Designing a minibinder against kinesin light chain-related 1

The target is protein kinesin light chain-related 1 from rosids, and the sequence used here may be a single domain of it. The site is almost entirely helical, combining phenylalanines and methionines with a cluster of serines and several charged side chains.

Target sequence: MSLHVLVSIYSSLGRFEEAISVLERAIQVPDPPRSADHAFAAFFDHMQLGDMFSMLGQVDRSIACYEEGLKIQIEALGETDPRVRETCRFEFLCF

The starting minibinder, 87 residues long: SKKERIIELTLEMIALAVTAENEEDWDKIEDVLDQLEELVEDPKQRKILKDIRELLDNVYEHPDDAEFYLFLIYRYANMLLHKVRNQ

A model of the two together, with the target as the first chain:
């Protein structure tokens, strides 16, 4: 079962602290992404972590997660890629 | 009840978005979205559905990038789920 599926289950049940625990273990590798696949995985993990902190009302931690995920996405795709704009749009909706 | 049906459909959309691998799966997401659009009345919730519709259009238009757009659909559906449960 992929990490996305596990996190989605915890989130659907409102078990945000447990989702955070799973995501923090996945993120503890501090290496910059070396490929598009690694960049997407790291990006997804940080965005989900930000979502979980947002659900708990921990706005500062949520913003930090979104900023890190966005940084990873920009490094992989370039600042002008339309997908970067879509990422920013969701962050605005969360606040 | 209507609220319970909206919750069931939103949970189905989340599961489909996380597991989708092909156009048949995308078609299932569209069917769920159609049903949600019939049921949801709250303007903020309808805005989320409009955003999901746009993301789904991108899945079809840019199938090589489907994983990214499906990930966003999952995030928007999760936001919808929690707004519905908290109303």
């Amino acid at each position: 079962m992929s990490l996305h599926v596990l996190v989605s289950i915890y989130s659907s049940l409102g078990r945000f602290e447990e989702a955070i625990s799973v995501l923090e273990r996945a993120i503890q590798v501090p290496d910059p992404p070396r490929s598009a696949d690694h960049a997407f995985a790291a990006f997804f993990d940080h965005m989900q972590l930000g979502d979980m902190f947002s659900m708990l009302g921990q706005v500062d931690r949520s913003i930090a997660c979104y900023e890190e995920g966005l940084k990873i996405q920009i490094e992989a795709l370039g600042e002008t890629d339309p997908r970067v704009r879509e990422t920013c749009r969701f962050e605005f909706l969360c606040f | 009840s209507k609220k319970e049906r909206i919750i069931e459909l939103t949970l189905e959309m989340i599961a489909l978005a996380v597991t989708a691998e092909n156009e048949e799966d995308w078609d299932k997401i569209e069917d769920v979205l159609d049903q949600l659009e019939e049921l949801v009345e709250d303007p903020k919730q309808r805005k989320i559905l409009k955003d999901i519709r746009e993301l789904l259009d991108n899945v079809y238009e840019h199938p090589d990038d489907a994983e990214f757009y499906l990930f966003l659909i999952y995030r928007y559906a999760n936001m919808l789920l929690h707004k519905v449960r908290n109303q």

All structures here are computed, and every change in binding is a prediction rather than a measurement. Each step is compared with the baseline, meaning the best design up to that point. Substitutions are always in the binder, which meets the target mainly through helix 4, with help from helix 3.

Step 1. D51A removes a helix 3 aspartate that forms a salt bridge with target Arg89, and L72N replaces a helix 4 leucine lying against target Glu86. Predicted binding under this pair is greatly improved, and both are kept. Ala51 and Asn72 only graze those partners, but binder Tyr76 now hydrogen-bonds to both Glu86 and Arg89, and binder Leu55 settles against Glu86. The benefit may come through these neighbors, though neither substitution can be credited alone.

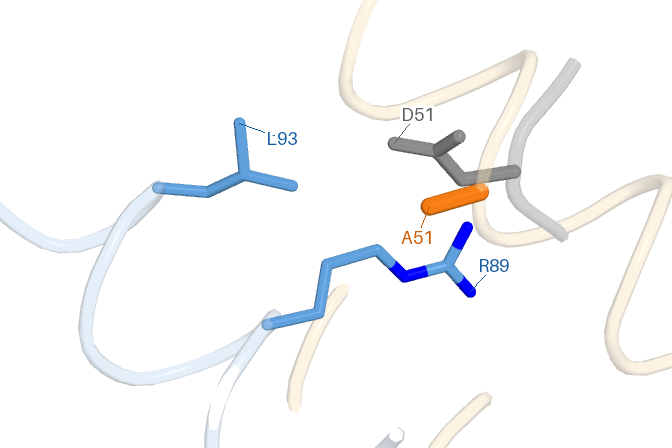
D51A beside target Arg89 and Leu93, with the old side chain gray, the new one orange and target residues blue. The close-ups each come from a single predicted structure, whose polar contacts are dashed; the text counts only contacts that most of the models share.

Step 2. L55N and N72Q change two residues facing target Glu86, while M79V replaces a helix 4 methionine touching target Phe90, Leu93 and Cys94. The combination boosts predicted affinity and becomes the baseline. Asn55 and Gln72 both rest against Glu86 and hydrogen-bond to it, and Val79 meets target Phe90, Cys94 and Phe95. Amides plausibly suit the carboxylate, and valine the nonpolar patch, but their shares cannot be separated here.

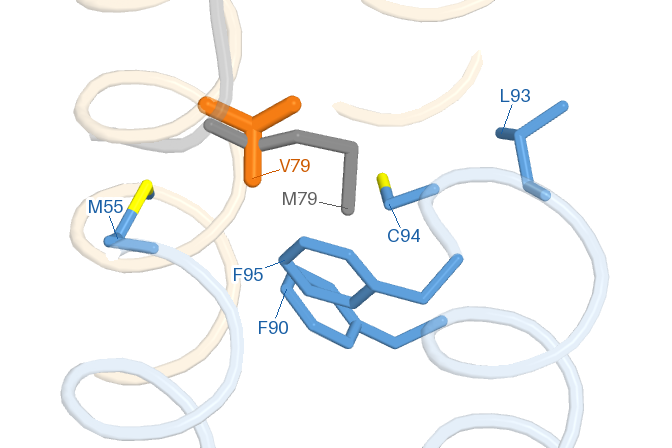
M79V among target Met55, Phe90, Leu93, Cys94 and Phe95.

Step 3. A51D and V79M restore two starting residues, replacing the alanine that skims target Arg89 and Leu93 and the valine beside target Phe90, Cys94 and Phe95. Owing to these substitutions, the modelled complex weakens, so the baseline stands. Binder Asp51 regains its salt bridge, Met79 touches Phe90 and Leu93, and both position 79 and binder Tyr76 lose Cys94. Poorer packing there could contribute, as could the aspartate.

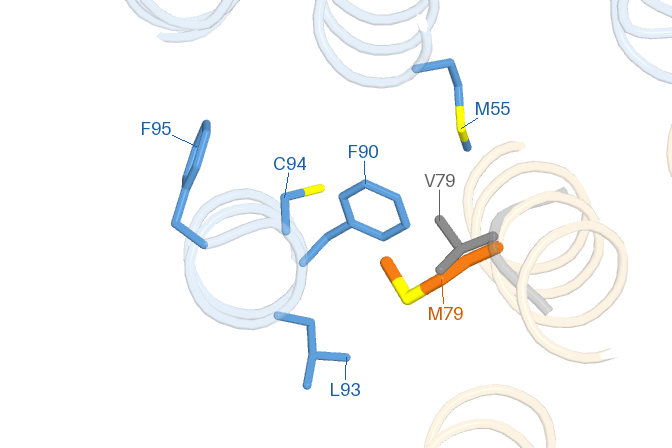
V79M with target Met55, Phe90, Leu93, Cys94 and Phe95.

Step 4. A51D, again next to target Arg89, is paired with N55L, which removes a helix 3 hydrogen bond to target Glu86. Think of this pair as a predicted downgrade, and it is set aside. The Arg89 salt bridge returns and Leu55 still touches Glu86, but binder Lys47 leaves target Leu93 and binder Tyr76 leaves target Cys94. The bridge apparently does not repay what is lost around it.

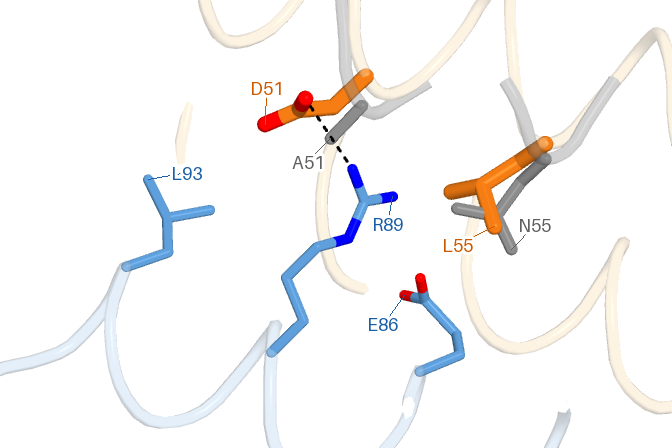
N55L and A51D opposite target Glu86, Arg89 and Leu93.

Step 5. Q72N shortens the glutamine that lies against target Glu86 and hydrogen-bonds to it. Here the binder ends up binding far worse in the prediction, so Gln72 stays. Asn72 hardly reaches Glu86, and binder Asp65 and Tyr69 lose their packing against target Arg83. Since the amide is unchanged and only a methylene is missing, reach is the likely issue.

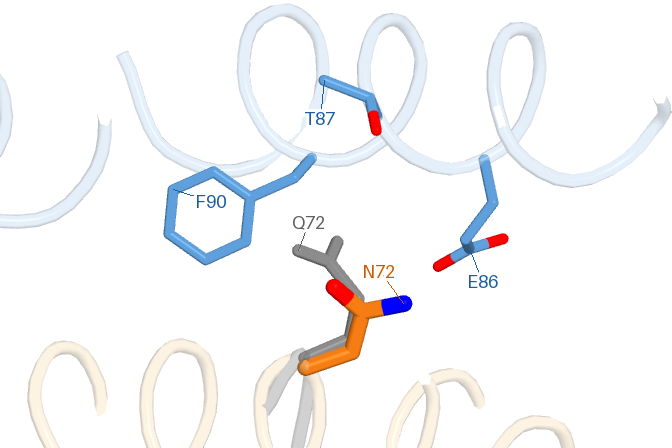
Q72N near target Glu86, Thr87 and Phe90.

Step 6. R75F replaces a helix 4 arginine that lies across target Met47 and Phe90 and forms a salt bridge with target Asp51. Computed binding under R75F is severely impaired, and the arginine is retained. Phe75 keeps the nonpolar contacts and also presses against target Gln48 and Asp51. That puts a ring beside a carboxylate deprived of its charged partner, which is probably costly.

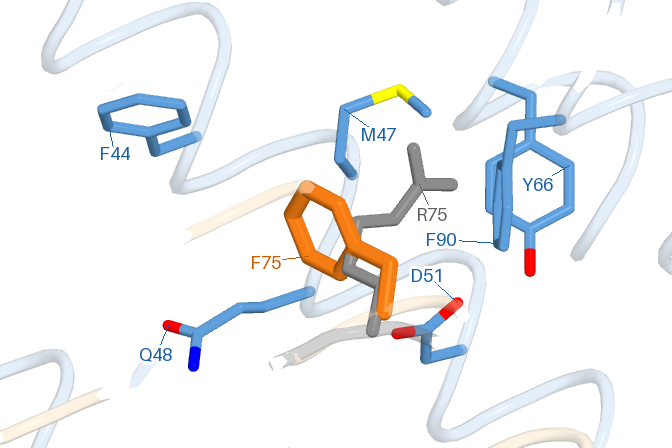
R75F among target Phe44, Met47, Gln48, Asp51, Tyr66 and Phe90.

Step 7. D34E lengthens a helix 2 aspartate that has no lasting contact with the target. The substitution spares predicted affinity and is not carried forward. Glu34 also stays clear of the target, so little change is unsurprising for a swap that keeps the charge.

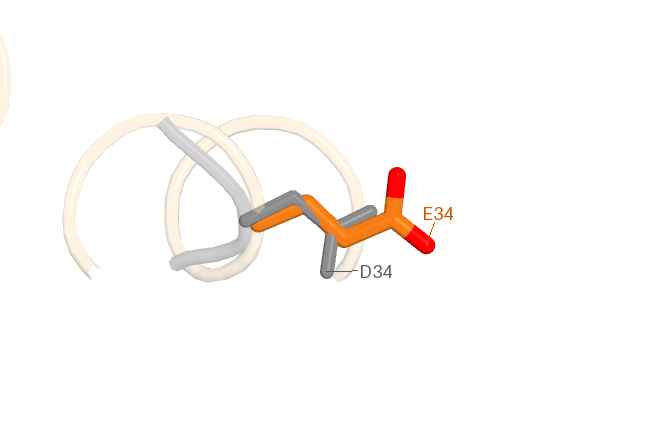
D34E, with no target residue near enough to draw.

Step 8. M13F changes a helix 1 residue with no steady target contact, while A51D and N55L again replace the alanine near target Arg89 and the asparagine bonded to target Glu86. With all three, the modelled complex holds about as well as before, and the baseline is unchanged. Binder Asp51 bridges to Arg89, Leu55 touches Glu86, and Phe13 finds no target partner. Only M13F distinguishes this from step 4, so it may compensate indirectly, but its own contacts do not explain how.

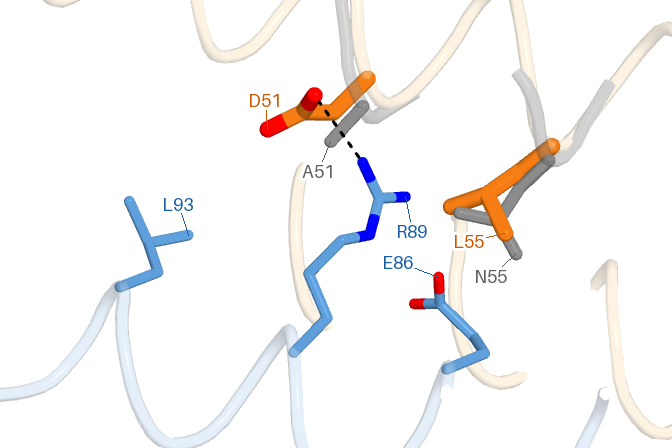
N55L and A51D alongside target Glu86, Arg89 and Leu93.

Step 9. F71Y adds a hydroxyl to the helix 4 ring nestled among target Phe43, Phe44, Met47 and Gln48. Count this as a large downgrade to predicted binding, so Phe71 remains. Tyr71 touches target His4 and hydrogen-bonds to the Gln48 backbone but leaves Phe43, while binder Tyr74 and Asn78 lose their bonds to target Gln48 and Ser11, respectively. Accommodating the hydroxyl seems to disturb both the ring and its neighbors.

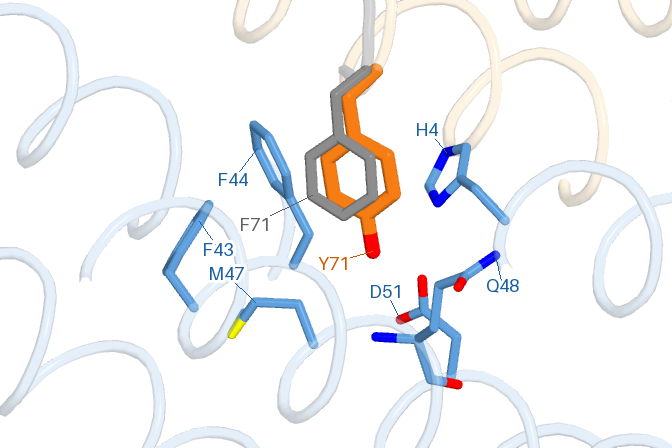
F71Y among target His4, Phe43, Phe44, Met47, Gln48 and Asp51.

Step 10. L81S replaces a leucine late in helix 4 that rests on target Ser12. The binder is expected to end up binding worse, and the leucine stays. Ser81 makes no lasting target contact. Lost packing is a likely cause, and serine's lower helix propensity may add to it.

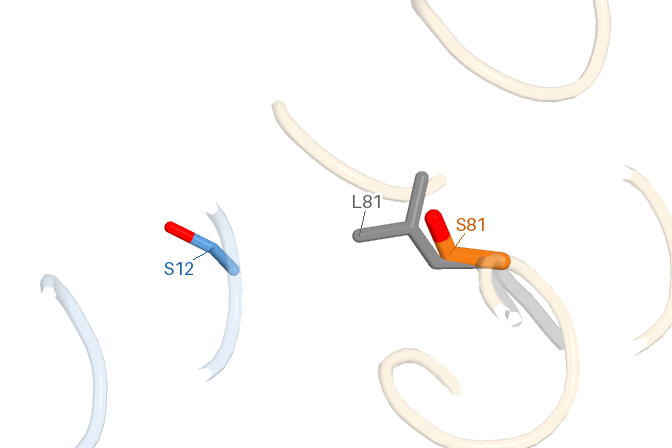
L81S next to target Ser12.

Step 11. F71S removes the ring seated against target Phe43, Phe44, Met47 and Gln48, and Q72R replaces the glutamine bonded to target Glu86. Predicted binding under this pair is heavily impaired, and neither is kept. Ser71 only brushes Phe44, Arg72 touches Glu86 without forming a salt bridge, and the binder shifts on the target, breaking the bridge from its Asp65 to target Arg83. Vacating the aromatic patch is a plausible cause, although Arg72 may share the blame.

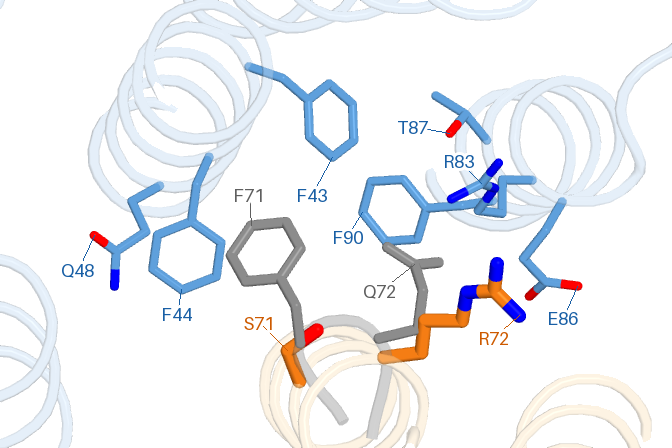
F71S and Q72R with target Phe43, Phe44, Gln48, Arg83, Glu86 and Phe90.

Step 12. Y74N replaces a helix 4 tyrosine that lies against target Ser8 and Gln48 and hydrogen-bonds to the latter. The substitution boosts computed affinity and joins the baseline. Asn74 hydrogen-bonds to Ser8 instead, and binder Tyr76 gains a bond to the backbone of target Phe90. A compact amide may fit this serine-rich surface more comfortably than a bulky ring.

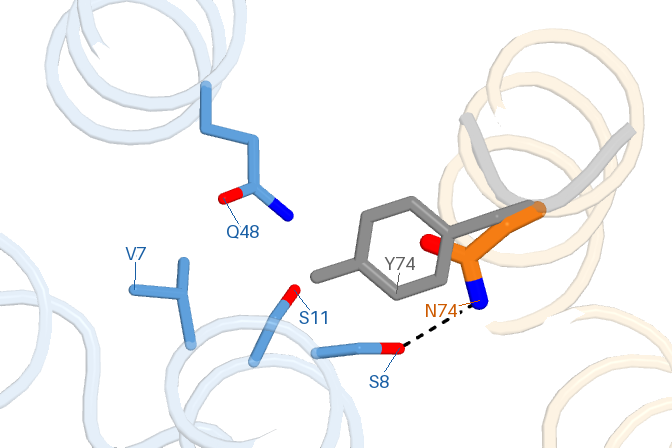
Y74N facing target Val7, Ser8, Ser11 and Gln48.

Step 13. D65Q neutralizes the loop aspartate paired with target Arg83, and N74Y replaces the asparagine bonded to target Ser8. Owing to these changes, the complex is predicted to weaken, and both are dropped. Gln65 touches Arg83 without the salt bridge, and Tyr74 resumes its earlier contacts. Reversing step 12 could account for the result, so the cost of losing the charge is uncertain.

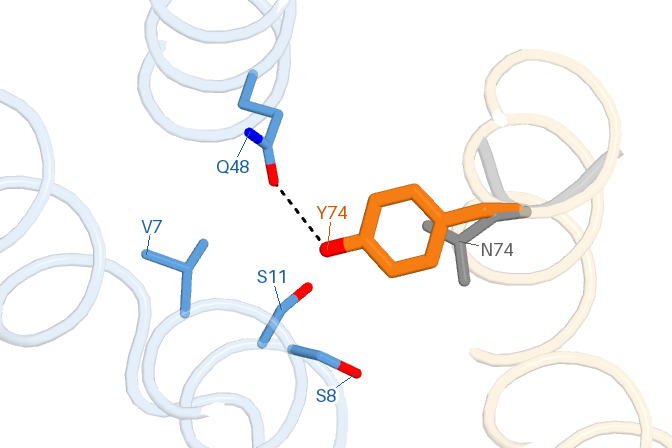
N74Y beside target Val7, Ser8, Ser11 and Gln48.

Step 14. D65S and R75P replace the salt bridge partners of target Arg83 and Asp51, while E67R changes a helix 4 glutamate resting on target Phe44. Think of the trio as a major predicted downgrade, leaving the baseline in place. Ser65 scarcely reaches Arg83, Arg67 still meets Phe44, and Pro75 retains only target Phe90. Binder Phe71 and Asn74 also lose contacts. Proline may distort the main binding helix on top of the lost charge pairs, but no single cause is isolated.

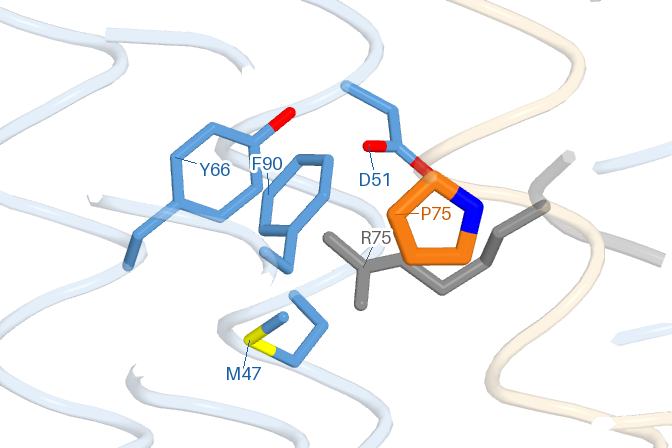
R75P near target Met47, Asp51, Tyr66 and Phe90.

Step 15. A51D, N74S and R75K alter the residues facing target Arg89, Ser8 and Asp51, respectively. As for this set, the binder ends up with worse predicted binding, and none is adopted. Binder Asp51 bridges to Arg89, Ser74 loses the Ser8 hydrogen bond, and Lys75 keeps the salt bridge but gives up target Met47. Binder Tyr76 and Val79 also leave target Cys94. Charge pairing alone appears insufficient when the surrounding fit loosens.

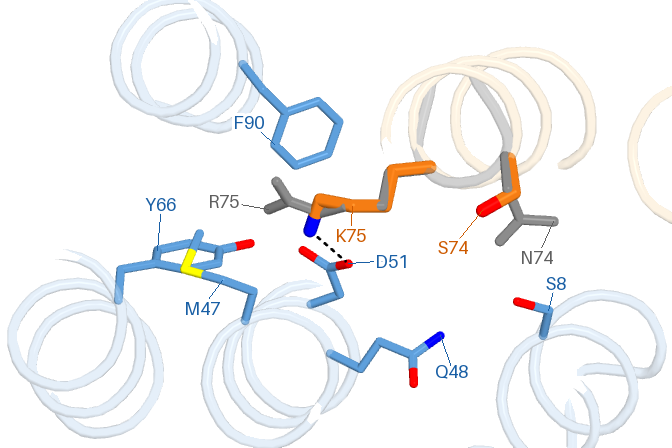
R75K and N74S with target Ser8, Met47, Gln48, Asp51, Tyr66 and Phe90.

Step 16. Q72M exchanges the glutamine bonded to target Glu86 for a nonpolar side chain of similar length. Predicted binding under Q72M is preserved, and the baseline keeps Gln72. Met72 lacks the hydrogen bond but lies against both Glu86 and target Phe90. Together with step 5, this suggests that reach matters and that extra packing can stand in for the bond.

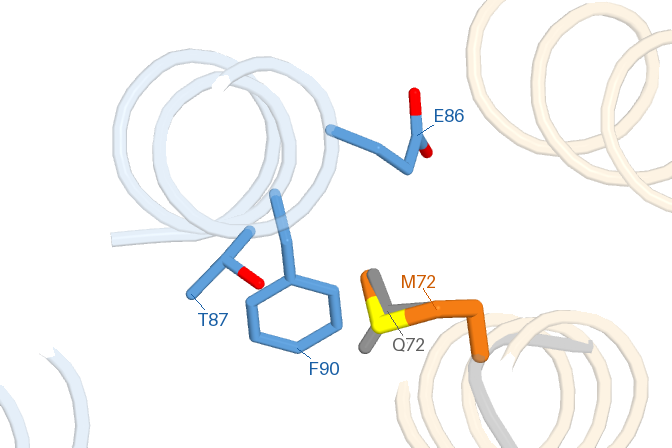
Q72M beside target Glu86, Thr87 and Phe90.

The best design overall comes from step 12 and carries D51A, L55N, L72Q, Y74N and M79V relative to the start. It is predicted to bind far better than the starting design, with a confidently modelled interface.

Final sequence: SKKERIIELTLEMIALAVTAENEEDWDKIEDVLDQLEELVEDPKQRKILKAIRENLDNVYEHPDDAEFYLFQINRYANVLLHKVRNQ

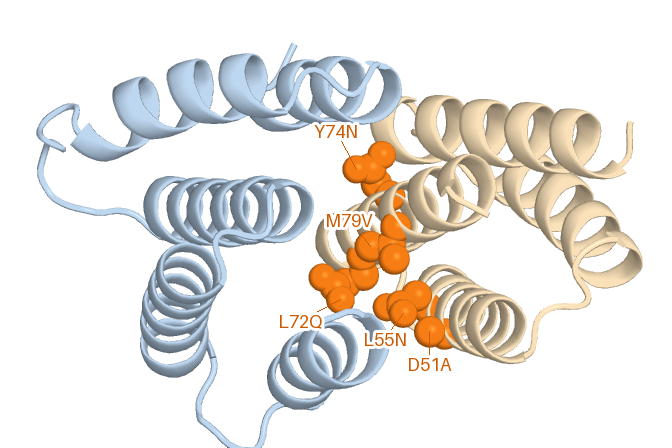
The whole final complex, with the target pale blue, the binder pale orange and side chains that differ from the start as orange spheres.

For this target, the predictions favor an unbroken helix 4 with phenylalanine at 71 against target Phe43, Phe44 and Met47, and arginine at 75 to combine nonpolar packing with a salt bridge to target Asp51. They also favor glutamine or methionine at 72 to reach target Glu86, asparagine at 74 for target Ser8, and leucine at 81 over target Ser12. Binder Ala51, Asn55, Asp65 and Val79 belong to the preferred arrangement too, though their support comes only from combined substitutions.

The predictions argue against tyrosine at 71, a short side chain at 72, a bulky ring at 74 or 75, and serine at 81. Serine at 71 and proline at 75 also look risky, though neither is tested alone. An added salt bridge is no guarantee of a gain, since no variant restoring binder Asp51 opposite target Arg89 is predicted to beat its baseline.